Mutating a nanobody against a Nocardia nuclear transport factor 2 family protein

The chemical problem at this site was its mixed character. Aromatic and aliphatic side chains from helices and strands lay beside a few charged groups and a glycine-rich loop, so a partner had to cover greasy surface without stranding polar atoms. The target was a nuclear transport factor 2 family protein from Nocardia, possibly a single domain of it, and the binder was a nanobody. Every structure and every effect on binding described here came from computation, not from experiment.

Target sequence: MGATRTRELFQQHLEYWKVGDLDGLMKDFHPDAFMISGTGVIKGLDNIRDFYAYVFEKVLPADVRAGLVFDKQQYEGDAVFSEWSGPGIVYAADTMVVRDNLKWCETFAAVYATGA

Starting nanobody: EVQLVESGGGLVQPGGSLRLSCAASGFLFRFGVLAWFRQAPGKEREFVAESKWNQPPKYGASVVGRFTMSRDDSKNTVYLQMNSLRAEDTAVYYCAAGDPFFALGDYDYWGQGTLVTVSS

The predicted pose of the binder on its target:
């Protein structure tokens, strides 16, 4: 497993996010993959795909993705913690955990910029 | 398309029952936090119930034990079963959803509301 595979998977994951390649993004997800956030648990590849489609449509359209900044990534074994920001997003953090050389678990939280 | 559409409001006598429905877009139903709020004339909006996917519903103190929130996955619809209705339950009832990505945010999506009147 190790940090090399984790880095490979997460860097590829970020690249697909950046360009909005949903088919690429869904590559190398574990069949038992799930995502956790404050809104609950998203379980199953079809649900994860549909959630990412929503993100690309409503949260990270192409103009927002062009402005994304990935500030920090910290790796430990099969896990990575990532901080990022962008237009309308003050702070976001993800954790991804690899299992069986595949993307298995992702957690995320984001703080939306509000007007003053 | 993002939509929340309530139905089922009406006139009912005290002690009666009514079931409200909220049809949601698939992504709000599957990924969002779905909730019911109500607002009586001259009062602030009040939390009634909340459903997260694969979690038990939560209820406001004024309705716990009388109202039940449930889901029909085949129709992307949540329901509010209101039993033992009282005059103070008279309000416009709103379906609302939290943004699935911004978990710390407000409810970002709201339906138009459905009126429930509890009157003799």
């Amino acid at each position: 497993m190790g940090a090399t595979r984790t880095r490979e998977l997460f860097q590829q994951h970020l690249e697909y996010w950046k360009v909005g390649d949903l088919d690429g993004l869904m590559k190398d997800f574990h069949p038992d993959a799930f995502m956790i956030s404050g809104t609950g648990v998203i379980k199953g590849l079809d649900n994860i795909r549909d959630f990412y489609a929503y993100v690309f449509e409503k949260v990270l359209p192409a103009d927002v993705r062009a402005g994304l900044v990935f500030d920090k990534q910290q790796y430990e074994g099969d896990a990575v913690f990532s901080e990022w920001s962008g237009p309308g997003i003050v702070y976001a953090a993800d954790t991804m955990v690899v299992r069986d050389n595949l993307k298995w678990c992702e957690t995320f939280a984001a703080v939306y910029a509000t007007g003053a | 398309e993002v939509q929340l559409v309530e139905s089922g409001g009406g006139l009912v006598q005290p002690g009666g029952s009514l079931r409200l429905s909220c049809a949601a877009s698939g992504f709000l139903f599957r990924f969002g936090v779905l909730a019911w709020f109500r607002q009586a004339p001259g009062k602030e909006r009040e939390f009634v119930a909340e459903s997260k996917w694969n979690q038990p519903p939560k209820y406001g103190a004024s309705v716990v034990g009388r109202f039940t929130m449930s889901r029909d996955d085949s129709k992307n619809t949540v329901y509010l079963q209101m039993n033992s209705l009282r005059a103070e339950d008279t309000a416009v009832y709103y379906c609302a959803a939290g943004d699935p990505f911004f978990a710390l945010g407000d409810y970002d999506y709201w339906g138009q509301g459905t009126l429930v009147t509890v009157s003799s």

Residues are numbered sequentially along each chain, without an antibody numbering scheme. All mutations were in the binder, and the starting design served as the first running best.

Step 1. F102L replaced an aromatic ring in CDR3 with a smaller, branched side chain. The starting design could not be placed reliably on the target, so F102 had no known partners. Introduced into this binder, F102L was a predicted setback for binding. The variant's position was also uncertain, leaving no contacts to explain the loss.

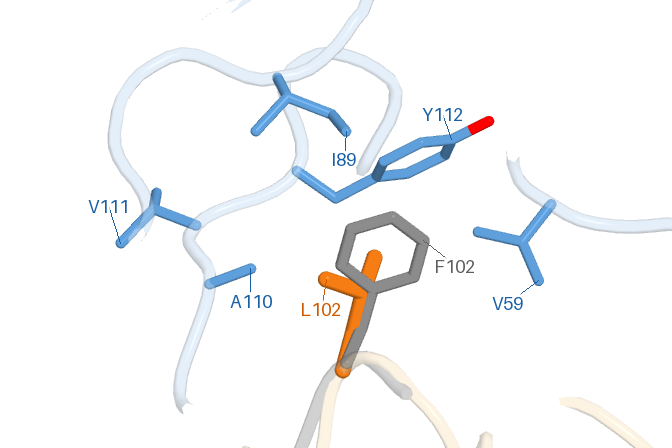
F102L near target V59, I89, A110, V111 and Y112, with the old side chain gray, the new one orange and target residues blue. Only one of the repeated predictions is pictured each time, with dashes for its possible hydrogen bonds; the text follows the consensus of the predictions, so the two can differ.

Step 2. F31D put a charge into CDR1, while F102W enlarged one CDR3 side chain and L104G removed another. None of the old residues had assignable contacts. Together the mutations produced a loss in predicted binding. No dependable pose emerged, and the blame could not be divided.

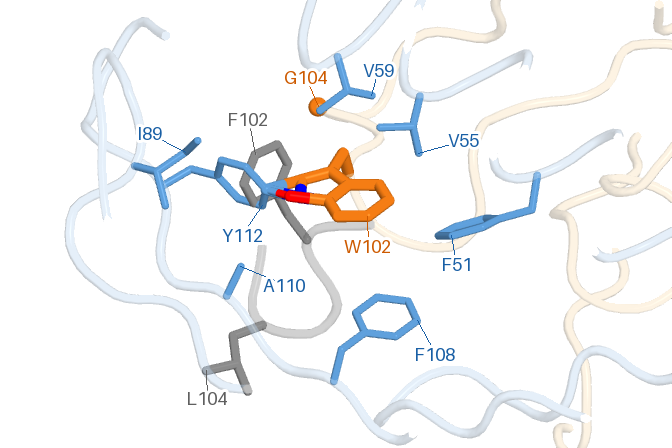
F102W and L104G, with target residues including F51, V59, I89 and Y112.

Step 3. P100A removed a proline ring from CDR3, at a position whose partners were still unknown. When it went into the binder, predicted affinity fell. The model remained unsettled. Proline restricts the backbone, so alanine may have loosened the loop while offering nothing in return.

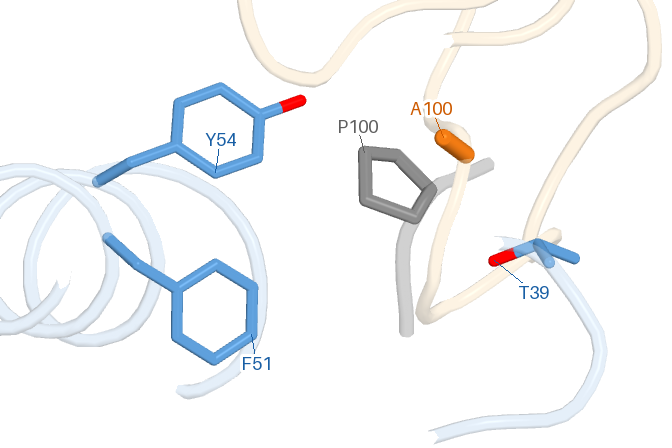
P100A beside target T39, F51 and Y54.

Step 4. F27I exchanged a CDR1 phenylalanine, likewise without established contacts, for an aliphatic residue. It was a neutral change for predicted binding and was not kept. I27 lay against target Y54, but that contact brought no evident advantage.

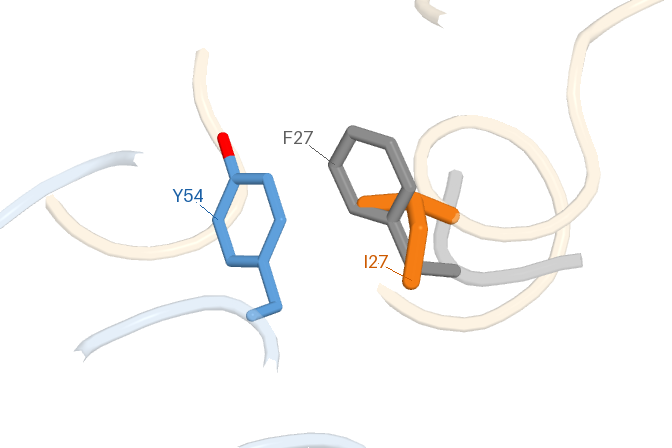
F27I beside target Y54.

Step 5. R30N removed a CDR1 charge, while F101V and A103H shrank one CDR3 side chain and enlarged another. What the old residues touched was undetermined. Introduced into the running best, the trio produced a loss in computed binding. With no trustworthy pose, the cause stayed open.

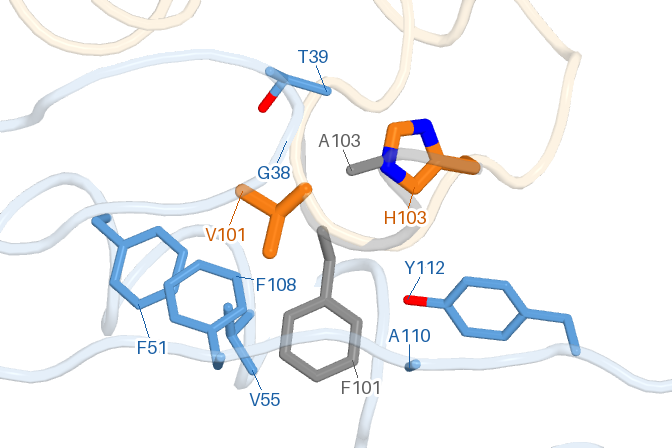
F101V and A103H, with target residues including T39, F51, V55 and F108.

Step 6. P100Q put a flexible amide in place of the CDR3 proline, still without known partners. Predicted affinity held, and the running best stayed as it was. Q100 made hydrogen bonds to target T39, through its own backbone and from its side chain to the threonine's backbone. These may have compensated for the lost ring in a way that alanine could not.

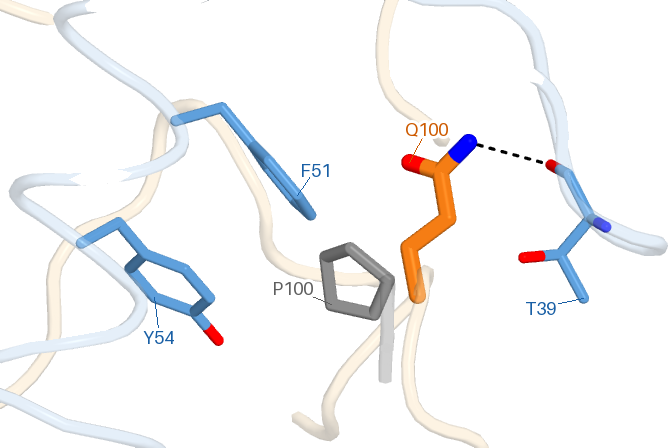
P100Q beside target T39, F51 and Y54.

Step 7. F31I in CDR1, with F102D and Y109N in CDR3, replaced three aromatic residues whose contacts were unresolved. The combination was a predicted setback for binding, and the variant found no definite position. Losing so much ring surface was a plausible cause, though no one mutation could be singled out.

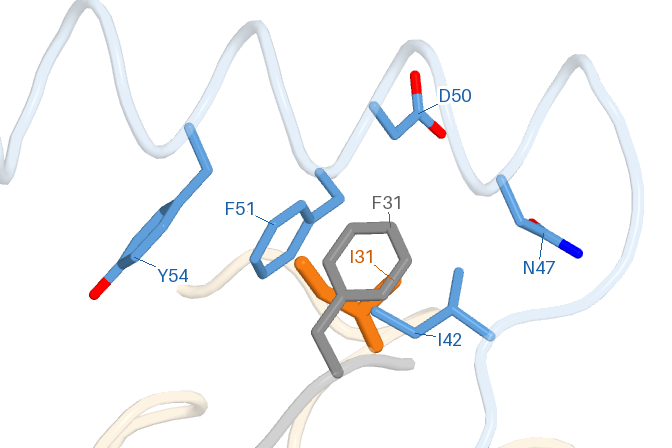
F31I near target I42, N47, D50, F51 and Y54.

Step 8. A103T added a hydroxyl and a methyl group to a CDR3 alanine with no assignable partners. It produced a gain in predicted binding and became the running best. The nanobody now had a well-defined pose, with T103 against target T39 and F108 and a backbone-to-backbone hydrogen bond to target A110. Threonine's branched side chain favors an extended backbone, which may have helped the loop meet that strand.

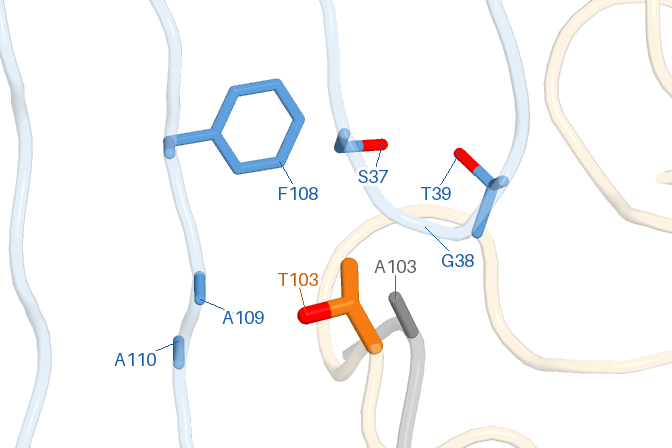
A103T among target S37, G38, T39, F108, A109 and A110.

Step 9. G32S gave a small polar side chain to a CDR1 glycine that made no consistent contact with the target. Predicted affinity held, and the mutation was not retained. Serine made no lasting contact either, which probably explained the indifference.

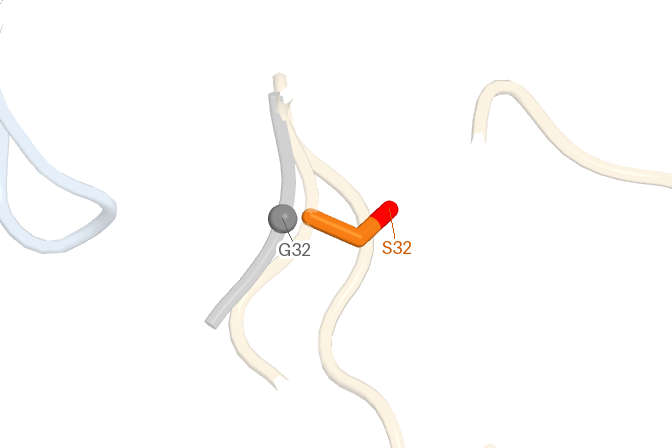
G32S, with no target residue close enough to be drawn.

Step 10. F101G deleted a CDR3 ring that nestled among target V55, V59, W84 and A110. Introduced into this binder, it was a predicted setback, and the pose became uncertain. Glycine would leave that hydrophobic patch uncovered and make the loop more flexible. Either could account for the loss, and the earlier variant carrying valine here was consistent with a need for bulk.

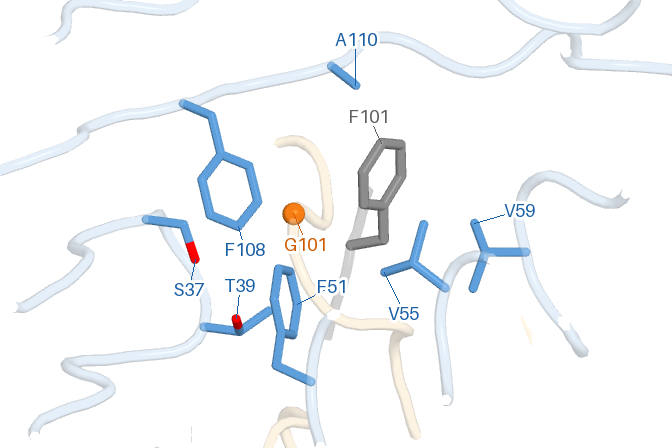
F101G, with target residues including F51, V55, V59, F108 and A110.

Step 11. P100L replaced the proline, which now rested on target Y54 and made a backbone hydrogen bond to target T39. The mutation produced a large loss in computed binding, and the model no longer settled on a pose. Hydrophobicity alone was evidently insufficient. Like alanine, leucine offered neither proline's constraint nor glutamine's side-chain hydrogen bond, although those two had been tried before A103T.

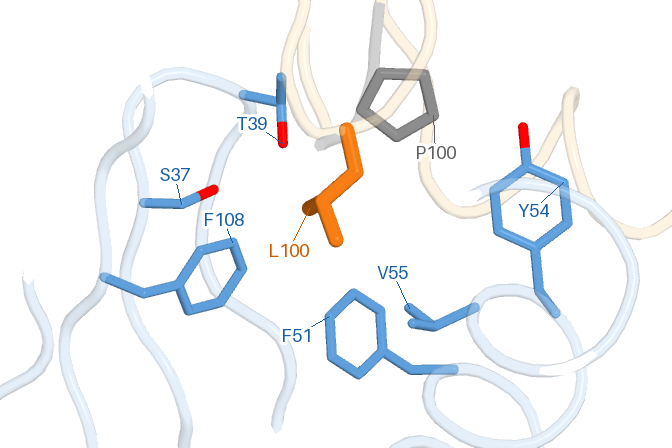
P100L, with target residues including T39, F51, Y54 and V55.

Step 12. D99V swapped a CDR3 carboxylate for a branched hydrocarbon. The aspartate only grazed target T39 and Y54. When valine went in, predicted affinity fell sharply and the placement became unreliable. Such slight contacts did not explain so large an effect; the aspartate may have been supporting the loop's own shape.

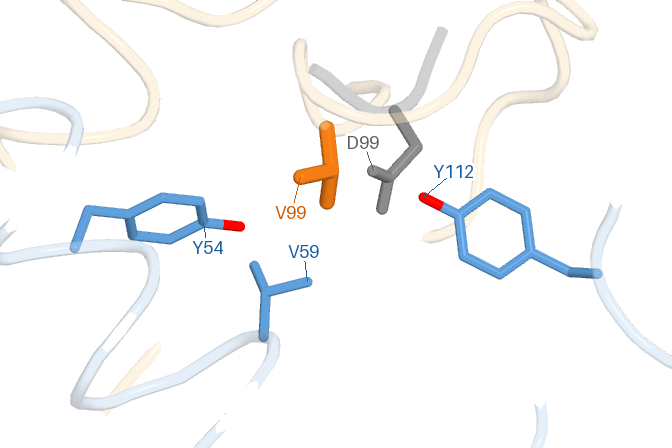
D99V near target Y54, V59 and Y112.

Step 13. D99F put an aromatic ring in place of the same aspartate, at the fringe of target T39 and Y54. It was a major predicted setback, again without a credible pose. Two hydrophobic residues of different sizes had now fared alike, suggesting that the aspartate's charge or hydrogen bonding mattered.

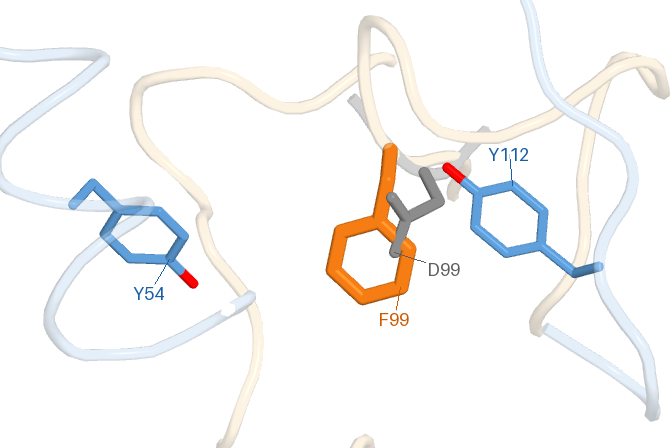
D99F near target Y54 and Y112.

Step 14. F27G in CDR1 came with K52R and N54G in CDR2. F27 lay against target Y54, K52 touched target T39 and hydrogen-bonded to the backbone of target G38, and binder N54 bonded to the backbone of target V41. The set produced no net change in predicted binding and was not kept. Arginine preserved both of lysine's interactions, while the glycines merely brushed their former partners. The lost contacts seemed dispensable, unless the mutations offset one another.

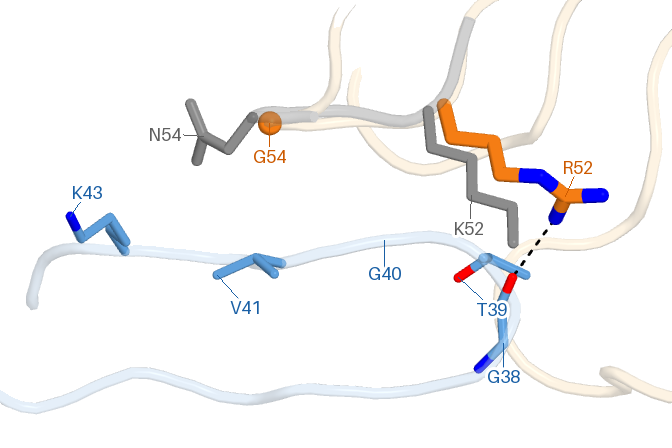
K52R and N54G beside target G38, T39, G40, V41 and K43.

Step 15. R30N in CDR1 was combined with F102M and L104F in CDR3. R30 formed a salt bridge with target D50 and a hydrogen bond with target N47. F102 covered target V59, I89, A110, V111 and Y112, and L104 touched target V111. With all three mutations in, predicted affinity dropped steeply and the pose was no longer secure. Losing the charge pair or reshaping the hydrophobic contacts could each have contributed.

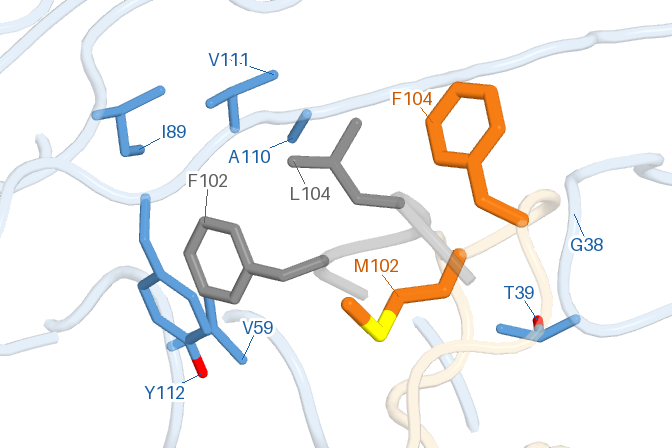
F102M and L104F, laid onto the earlier design's pose, with target residues including V59, I89, V111 and Y112.

Step 16. F31N, F102S and T103S put smaller polar residues at three positions. F31 sat against target I42, D50 and F51, F102 covered the patch around target I89 and Y112, and T103 met target T39, F108 and A110. The combination was a severe predicted setback, with no reliable placement. Removing nonpolar surface from two loops at once was the likely reason, though the individual costs were unknown.

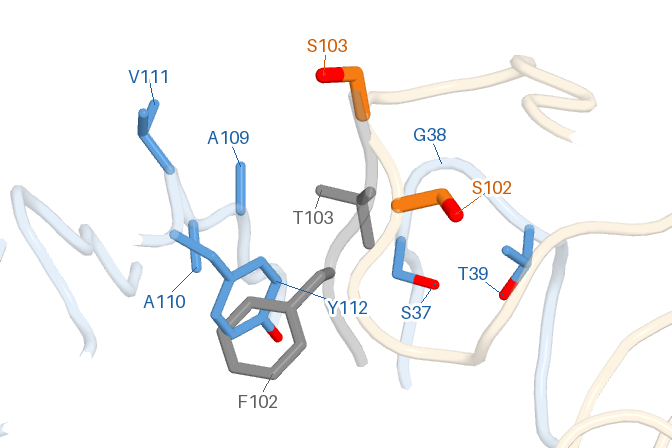
F102S and T103S, with target residues including T39, A110, V111 and Y112.

Step 17. V33A trimmed a CDR1 valine that pressed on target T39. Introduced into the running best, it produced a gain in computed binding and was carried forward. A33 still touched T39, binder W53 gained a backbone-to-backbone hydrogen bond with that residue, and T103 reached target G38. Meanwhile W53 lost contact with target I42, and P100 lost its hydrogen bond to T39. The smaller side chain probably let the target loop settle closer to CDR2.

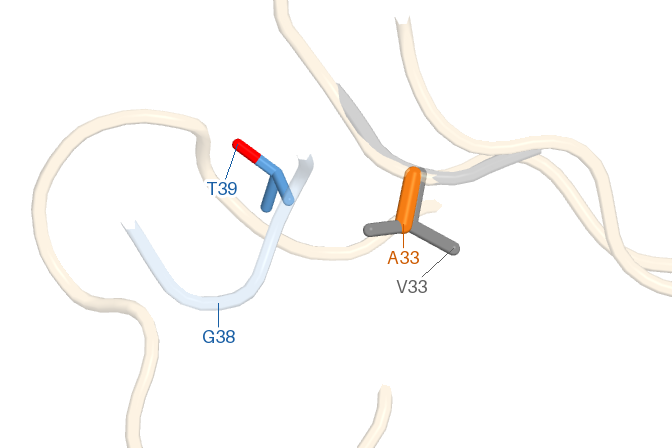
V33A beside target G38 and T39.

Step 18. L28E and G32S in CDR1 came with W53V in CDR2. L28 had no persistent target contact, G32 skimmed target T39, and W53 paired its backbone with target T39 and V41. When these went into the binder, predicted affinity rose, and all three were carried forward. E28 lay against target Y54, which binder F27 no longer touched. V53 kept both backbone bonds and added packing against T39, S32 stayed marginal, and F101 reached target L60. Valine's preference for strands may have suited the backbone pairing, but the credit could not be assigned; G32S had been neutral alone in an earlier background.

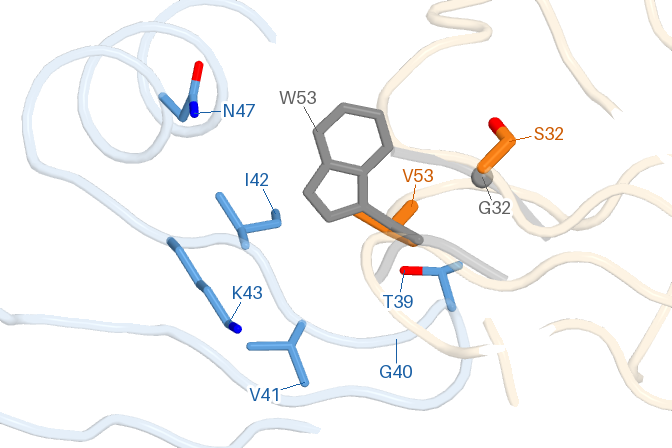
W53V and G32S, with target T39, G40, V41, I42, K43 and N47.

Step 19. R30H replaced the CDR1 arginine that lay along target D50 and formed a salt bridge with it. The mutation was a predicted setback for binding and was not kept. H30 made no sustained target contact, and F101 lost touch with target L60. Histidine, shorter and mostly uncharged, probably could not maintain the ion pair. Asparagine, tried here only in combinations, would share that limitation.

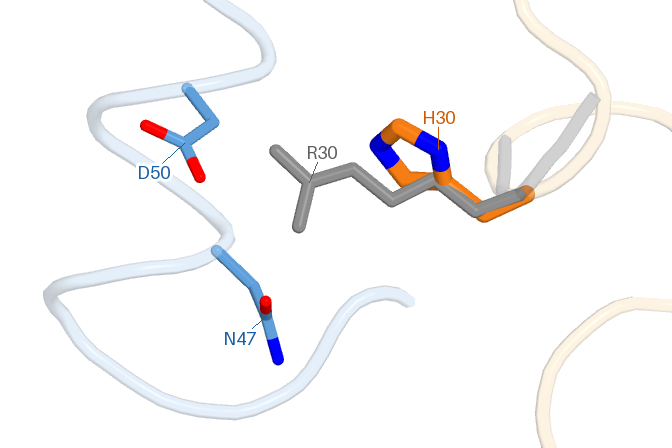
R30H near target N47 and D50.

The best design overall was the one from step 18, carrying L28E, G32S, V33A, W53V and A103T. It had a confidently modelled interface and far better predicted binding than the start.

Final nanobody: EVQLVESGGGLVQPGGSLRLSCAASGFEFRFSALAWFRQAPGKEREFVAESKVNQPPKYGASVVGRFTMSRDDSKNTVYLQMNSLRAEDTAVYYCAAGDPFFTLGDYDYWGQGTLVTVSS

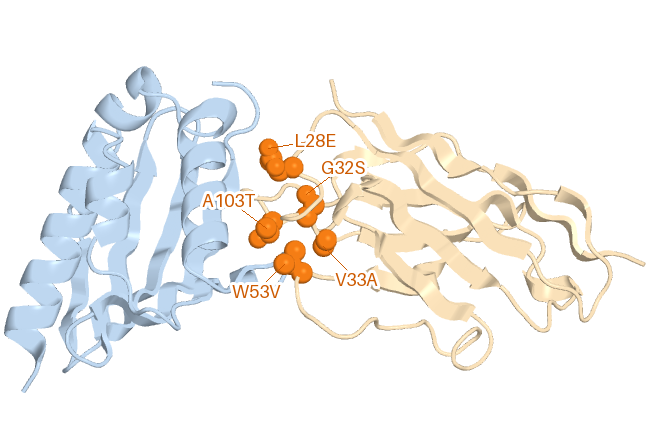
The whole final complex, with the target pale blue, the binder pale orange and side chains that differ from the start shown as orange spheres.

Taken together, the predictions favored two CDR3 phenylalanines on the target's hydrophobic surface. Binder F101 covered target V55, V59, L60, W84, F108 and A110, while F102 covered target V59, I89, A110, V111 and Y112, with L104 alongside on V111. On the helical side, the models favored arginine at binder position 30 to pair with target D50. Binder F31 lay against target I42, D50 and F51, though it was only ever mutated in combinations, and binder E28 and P100 flanked target Y54.

Around the target stretch from G38 to V41, the predictions favored compact side chains and backbone hydrogen bonds. Alanine was preferred to valine at binder position 33, and threonine to alanine at 103, although T103 ended up against target G38 instead of its first partners. Binder V53 paired with the backbone of target T39 and V41, while K52 and N54 bonded to the backbone of target G38 and V41 respectively. Binder positions 27 and 32 appeared tolerant. The changes to avoid, as modelled, were shrinking F101 or F102, giving up the arginine at 30, replacing P100 with alanine or leucine, and putting a hydrophobic residue in place of D99, even though that aspartate hardly met the target.